Client: The target is bacterial ribosomal protein uS8: MAMTDPLGDMLTRIRNGQQAKKDSVLTPASTLRVRVLDVLQREGYIRGYSEEALGAKGQHKGIRIELKYFEGQPAIRHVARVSKPGRRVYSGSKELPIVRNGLGITIVSTPRGVLSDAEAREQNVGGEVLAEVF

My starting design is a 75-residue minibinder: QRRIREELDEVIAELPQLLRRYRHARSLLEEKYRKNGRSRAGRREYRRELREIERYARRQHHRLEREYRRLARQQ

This is the structural model for those sequences.
């Protein structure tokens, strides 16, 4: 309704926040967003995230994402949606896209959870290719 | 003081992540050129991509070392 691609919206807020040199950005909460942020955090692309109540009575859930910088530069140089609501992209573990000669990652939604391409390959699972990051 | 310590811990944690990323890139490179690496052209491309991966890893390692030293001096 108000948001056609909630994951894409979060990634855009992260990208824009880093370009503006912000310490953090806010996004609506969802299970998928949290699972993607877990991958970003363990791969070193963000410092972390925390839940934050939104709305006049605190009845809406949000996520505050702590952005990461090294030597004044964003930890994320590139982030893009791959699979989109209008055009889904799926891949087996051995056909996962290679980002920046393997120096970047793809984030994959699998039966085993939301994983990086390296993790998905190790577990020999494939799934929906959500995003690429480097 | 506590904030600087937290930033130092984050920098230290980046080294294992960098090594894991390097290993992943190397593994993918080896797989990509398993069949095509026997030709002269394939070996040339393999070496070029390997140098790119190693150059990137070296640059990131040096950046992490500089950031660590900067933060350590502030502590």
């Amino acid at each position: 309704m108000a948001m056609t691609d909630p994951l894409g919206d979060m990634l855009t807020r992260i990208r824009n926040g880093q370009q503006a040199k912000k310490d953090s950005v806010l996004t609506p909460a969802s299970t998928l967003r949290v699972r993607v942020l877990d991958v970003l955090q363990r791969e070193g692309y963000i410092r972390g995230y925390s839940e934050e109540a939104l709305g006049a009575k605190g009845q809406h859930k949000g996520i505050r994402i702590e952005l990461k910088y090294f030597e004044g530069q964003p930890a994320i140089r590139h982030v893009a949606r791959v699979s989109k609501p209008g055009r889904r992209v799926y891949s087996g573990s051995k056909e996962l896209p290679i980002v920046r000669n393997g120096l970047g990652i793809t984030i994959v939604s699998t039966p085993r959870g939301v994983l990086s391409d390296a993790e998905a390959r190790e577990q020999n699972v494939g799934g929906e290719v959500l995003a690429e990051v480097f | 003081q506590r904030r600087i310590r937290e930033e130092l811990d984050e920098v230290i944690a980046e080294l294992p992540q960098l090594l894991r990323r390097y290993r992943h890139a190397r593994s993918l490179l080896e797989e990509k050129y398993r069949k095509n690496g026997r030709s002269r052209a394939g070996r040339r491309e393999y070496r070029r991509e390997l140098r790119e991966i190693e150059r990137y890893a070296r640059r990131q390692h040096h950046r992490l070392e500089r950031e660590y030293r900067r933060l350590a001096r502030q502590q």

Where does it sit?

Consultant: Two binder helices lie across a site made largely of loops. The first runs from target Arg47 and Lys68, past Arg42 and Glu43, to Ile98, Ala118 and Arg121. The second meets target Asn101, Leu103, Phe70 and Glu71. All structures and outcomes here are computed predictions, untested by experiment.

Client: What does L28Y do, in the first helix?

Consultant: Predicted affinity is lower. Binder Leu28 rests against target Ile98 and Arg121. The tyrosine variant cannot be placed reliably, so contacts offer no explanation. The starting design remains the running best.

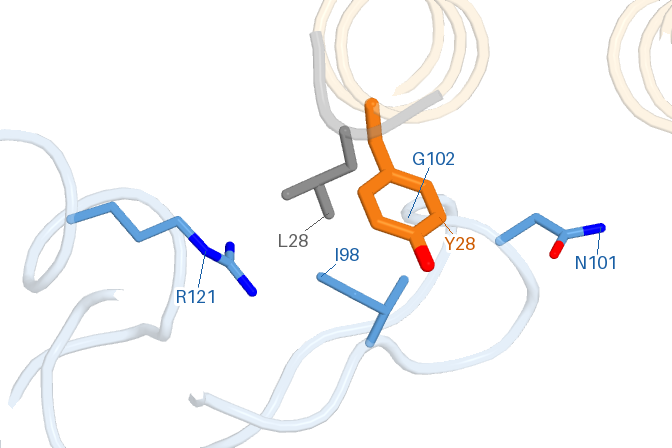
L28Y near target Ile98 and Arg121, with the old side chain gray, the new one orange and target residues blue. Dashes in these pictures mark polar contacts in a single prediction; a bond that most other predictions lack is treated as absent in the text.

Client: And E10Q with Q60E?

Consultant: The pair is predicted to be deleterious. Binder Glu10 loses the charge behind its salt bridge to target Arg47, while Gln60 only grazed target Arg77. With the new pose uncertain, neither edit can be singled out.

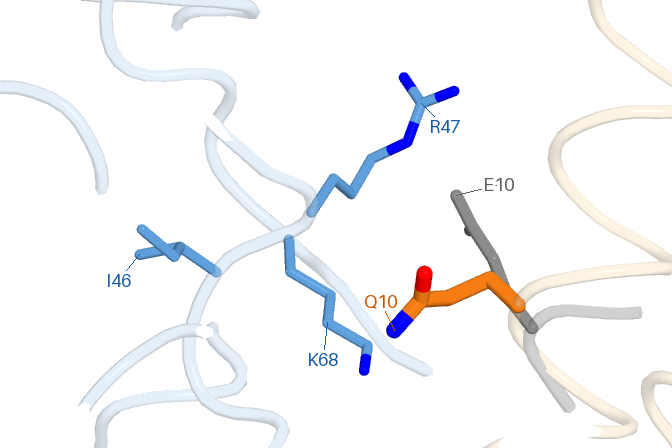
E10Q near target Arg47 and Lys68.

Client: What about H24R, L28S and R63N?

Consultant: This design is expected to be a much weaker binder, and its placement is unclear. It replaces binder His24, against target Ala118, shrinks Leu28, and removes the charge pairing Arg63 with target Glu71.

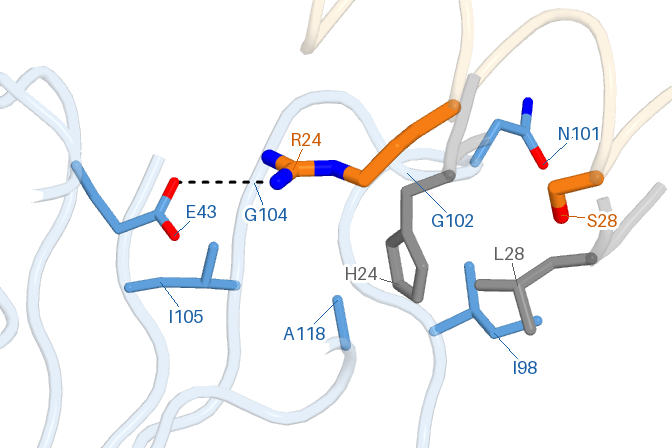
H24R and L28S near target Ile98 and Ala118.

Client: How do A25Q, L28D and R66K fare?

Consultant: They are predicted to destabilize the complex greatly. No dependable pose emerges, but glutamine may crowd target Gly102 and Leu103, where binder Ala25 fits, and aspartate puts charge beside nonpolar target Ile98. Lys66 retains the charge that paired with target Glu71.

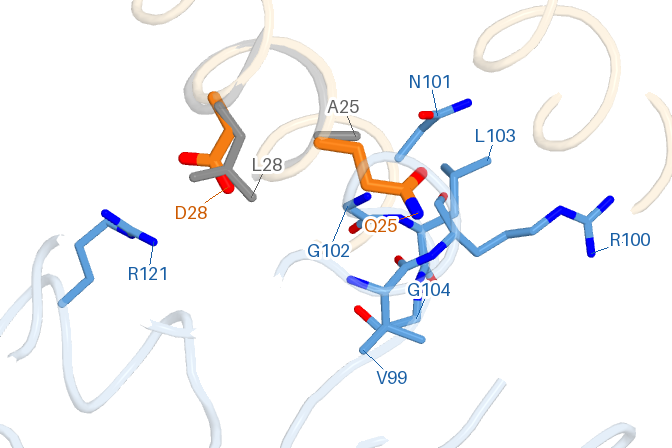
A25Q and L28D, overlaid on the earlier design's pose, near target Gly102, Leu103 and Arg121.

Client: What about Q17R, midway along the first helix?

Consultant: Predicted affinity is much higher. Like glutamine, binder Arg17 hydrogen-bonds to the backbone of target Arg42, but it also lies along target Glu43 and Gly44. That extra reach apparently outweighs the nearby positive charge of target Lys68 and binder Arg21 losing touch with target Leu103. This becomes the running best.

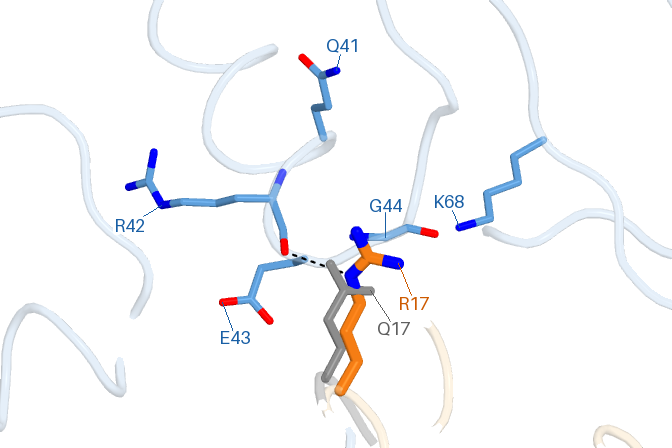
Q17R beside target Arg42, Glu43, Gly44 and Lys68.

Client: Then R2P with E49N?

Consultant: Together they are predicted to be beneficial, and both carry forward. Binder position 2 has no lasting target contact either way. In the second helix, Asn49 settles against target Asn101, which glutamate only brushed. That may explain the gain, though neither edit appears alone.

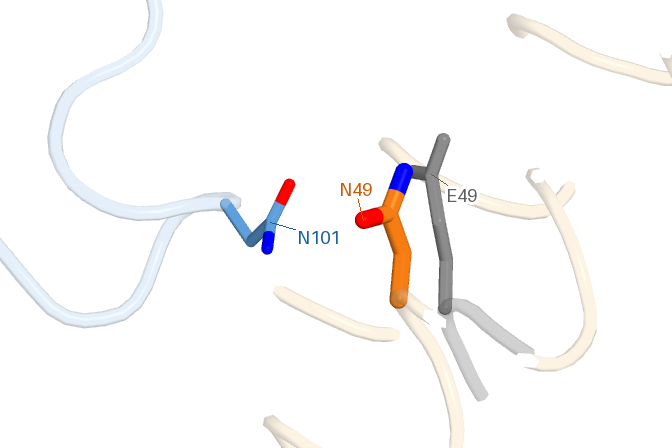
E49N beside target Asn101.

Client: What happens with L28Y, E52K and E67P?

Consultant: Predicted affinity is far lower. Binder Tyr28 keeps target Ile98 but loses Arg121, and Lys52 gives up glutamate's hydrogen bond to target Asn101. Pro67 touches target Glu71, but proline may distort the second helix, and binder Arg63 loses its salt bridge.

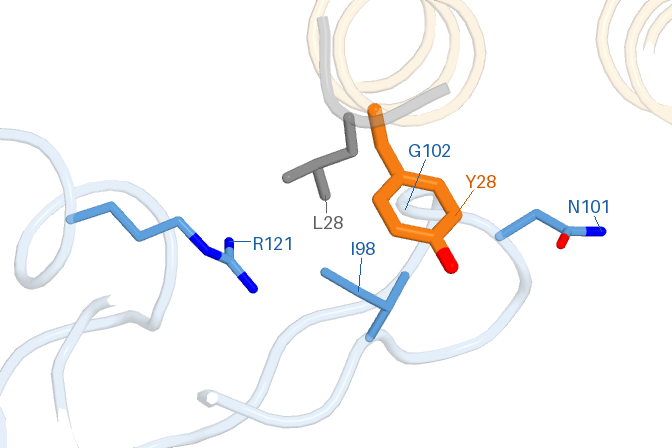
L28Y near target Ile98 and Arg121.

Client: And E14D, H24Y and R38Y?

Consultant: This design is expected to be a stronger binder and becomes the running best. Binder Tyr24 keeps histidine's contacts with target Gly102 and Ala118 and adds hydrogen bonds to Asp117 and Arg121, making it the likeliest contributor, though it is not isolated. Binder Asp14 still meets target Lys68 and Phe70, and Tyr38, in a loop, stays clear of the target. Meanwhile, binder Glu10 switches from target Arg47 to Lys68, and binder Arg17 gains a hydrogen bond to target Gln41's backbone.

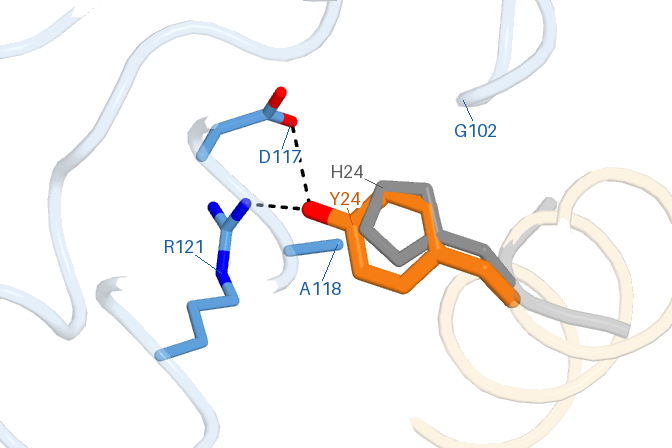
H24Y among target Gly102, Asp117, Ala118 and Arg121.

Client: Does R5Q matter?

Consultant: It is predicted to be neutral and is not kept. Neither side chain at this early position in the first helix engages the target consistently.

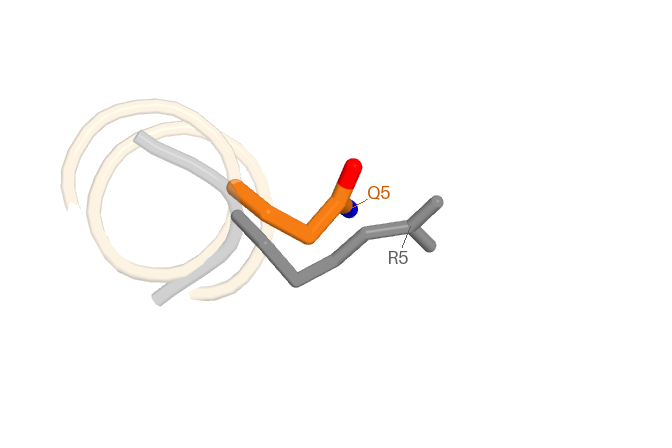
R5Q, with no target residue close enough to draw.

Client: What about E7P with R17E?

Consultant: They are predicted to destabilize the complex severely. Binder Glu17 merely skims target Arg42, plausibly because a carboxylate cannot donate arginine's hydrogen bonds to backbone oxygens. Pro7, like the glutamate before it, hardly reaches target Arg47, but may disturb the first helix.

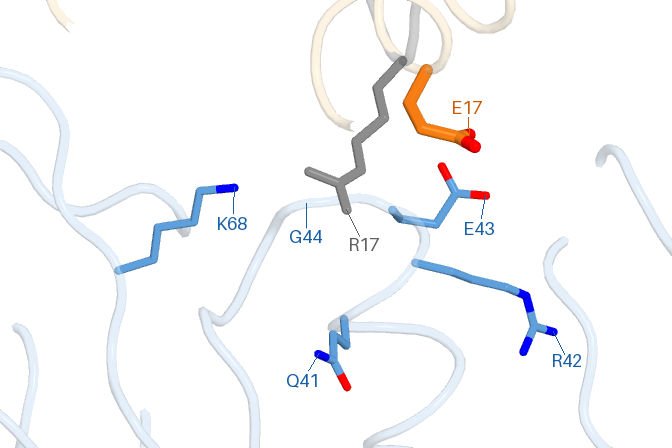
R17E near target Gln41, Arg42 and Glu43.

Client: And E52Q alone?

Consultant: Predicted affinity is essentially unchanged, so the running best stands. Binder Gln52 preserves the hydrogen bond to target Asn101, although binder Asn49 slips away from that residue. Position 52 seems not to need a negative charge.

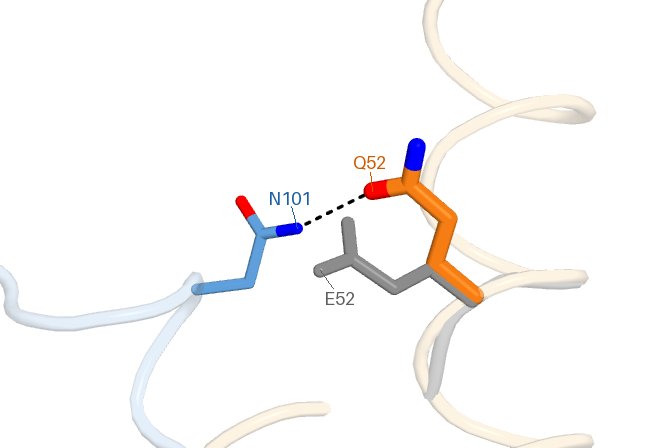
E52Q beside target Asn101.

Client: How about E10D, R63H and E67Y?

Consultant: The combination is predicted to be strongly deleterious. Binder Asp10 pairs with target Arg47 instead of Lys68. His63 still touches target Phe70 and Glu71, but without arginine's hydrogen bond and salt bridge. Binder Tyr67 gains a hydrogen bond to target Glu71's backbone, yet binder Arg17 loses its backbone bonds, so the cause may be spread out.

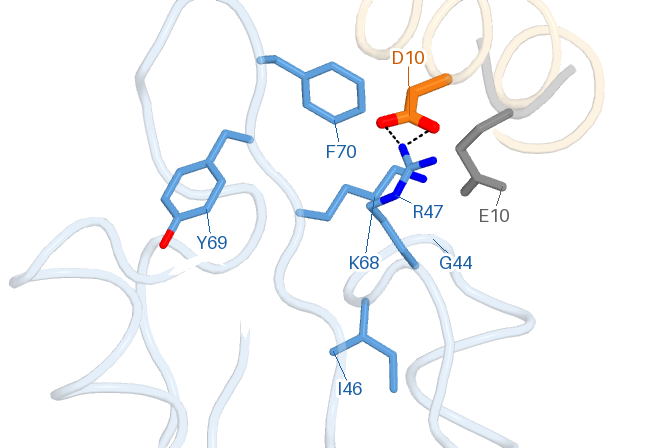
E10D near target Arg47, Lys68 and Phe70.

Client: What does L28Y do alongside R63T?

Consultant: The predicted effect is neutral, and neither is kept. Binder Tyr28 holds target Ile98 and trades Arg121 for Asn101. Thr63 stays against target Phe70 and Glu71 without arginine's polar bonds. Those bonds may be dispensable here, or the edits may offset each other.

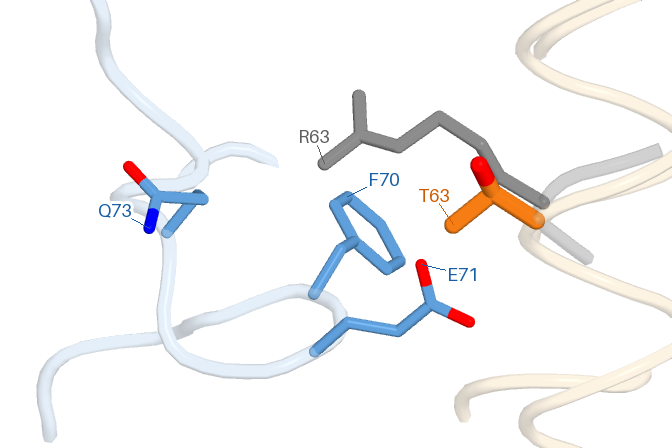
R63T beside target Phe70 and Glu71.

Client: And R63S with L64V?

Consultant: Expect a weaker binder. Binder Ser63 hydrogen-bonds to target Glu71 but leaves Phe70, which the smaller Val64 still touches. Thinner coverage of that aromatic ring may be the cost. Binder Glu10 also returns from target Lys68 to Arg47.

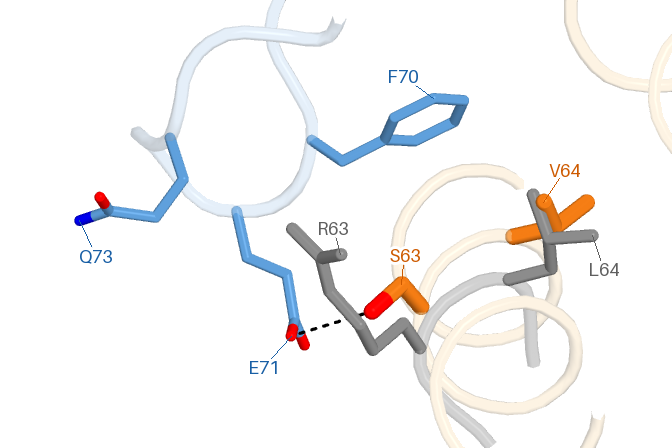
R63S and L64V near target Phe70 and Glu71.

Client: What about R17M with Y24Q?

Consultant: Predicted affinity is much lower. Binder Met17 still lies along target Glu43 and Gly44 but cannot donate hydrogen bonds, and Gln24 retains only target Ala118. Both positions lose their polar links, so their shares cannot be separated.

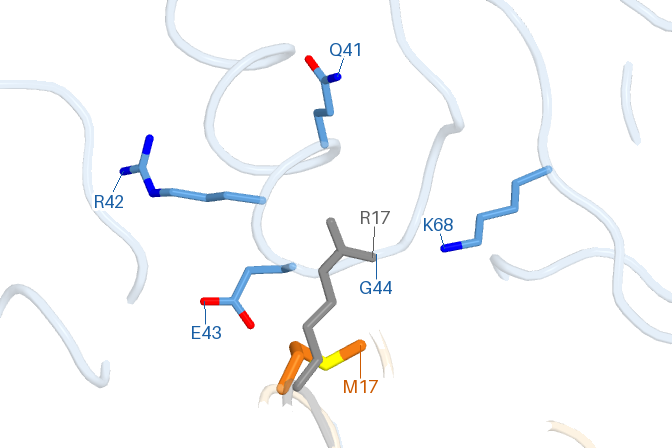
R17M beside target Glu43 and Gly44.

Client: Then R17S, R63E and E67D?

Consultant: These are predicted to destabilize the complex greatly. Binder Ser17 appears too short to reach the target. Binder Glu63 hardly touches target Phe70 and Glu71, and both it and Asp67 place negative charge near that glutamate, which probably repels them.

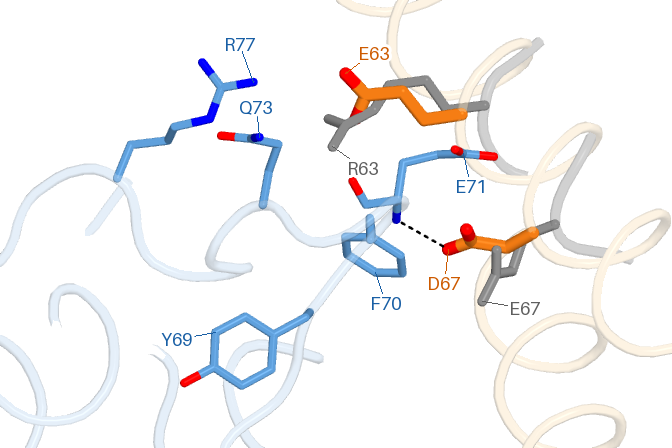
R63E and E67D near target Phe70, Glu71 and Arg77.

Client: How do E6A, Y24I and L28Y compare?

Consultant: Predicted affinity is about the same, so the running best holds. Binder Ala6 loses only a glancing contact with target Arg47. Ile24 keeps just target Ala118, but binder Tyr28 now hydrogen-bonds to target Asp117, and binder Glu31 pairs with target Arg121. One tyrosine may be standing in for the other.

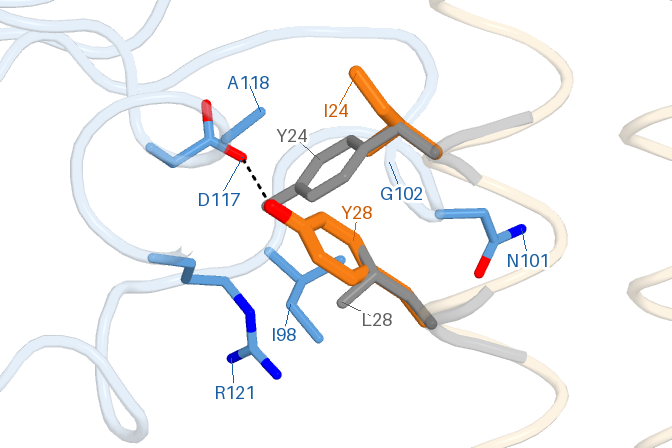
L28Y and Y24I near target Ile98, Asp117, Ala118 and Arg121.

Client: And R21Y, Y24R and L28F?

Consultant: This is expected to be a far weaker binder. Binder Tyr21 still touches target Tyr45 and Leu103 and hydrogen-bonds to Glu43, but loses arginine's salt bridge and backbone bonds. Binder Arg24 reaches only target Ala118. Phe28 covers target Ile98, Gly102 and Arg121 but has no hydroxyl to offer Asp117, which may add to the loss.

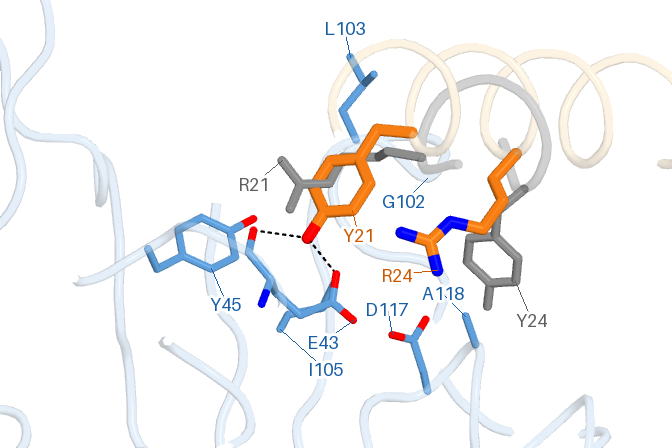
R21Y and Y24R near target Glu43, Tyr45, Leu103 and Ala118.

Client: What about R34K?

Consultant: It is predicted to be neutral and is not kept. Both residues at this first-helix position are positive, and neither has a lasting target contact.

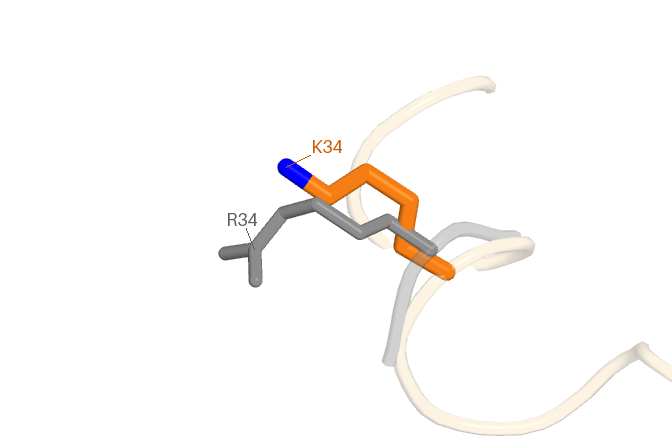
R34K, with no target residue near enough to show.

Client: Which design is best overall?

Consultant: The one carrying R2P, E14D, Q17R, H24Y, R38Y and E49N. Its interface is modelled with confidence, and its predicted affinity is far higher than the starting design's.

Its sequence is: QPRIREELDEVIADLPRLLRRYRYARSLLEEKYRKNGYSRAGRREYRRNLREIERYARRQHHRLEREYRRLARQQ

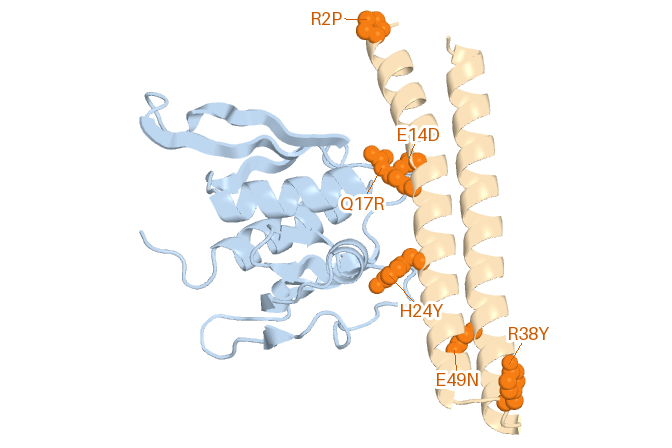
The final complex, with the target pale blue, the binder pale orange and side chains that differ from the start as orange spheres.

Client: So what does this target want from a binder?

Consultant: Most clearly, the predictions favor arginine at binder position 17, a long hydrogen-bond donor for the backbone of target Gln41 and Arg42. They also favor a tyrosine reaching target Asp117, from binder position 24 or perhaps 28. The best design has acids at 10 and 14 for target Lys68, and Arg21 spanning target Glu43, Tyr45 and Leu103. Its small Ala25 and nonpolar Leu28 cover target Gly102 and Ile98.

On the second helix, the predictions favor glutamate or glutamine at 52 for target Asn101, and side chains at 63 and 64 that cover target Phe70, with arginine also pairing with Glu71. Binder Ile53 and Tyr56 rest against target Leu103, though no edit probes them.

The predictions argue against replacing binder Arg17, putting small polar or acidic residues at 28, adding negative charge near target Glu71, or placing proline well inside a helix. Those warnings rest largely on combined edits, so each is an inference.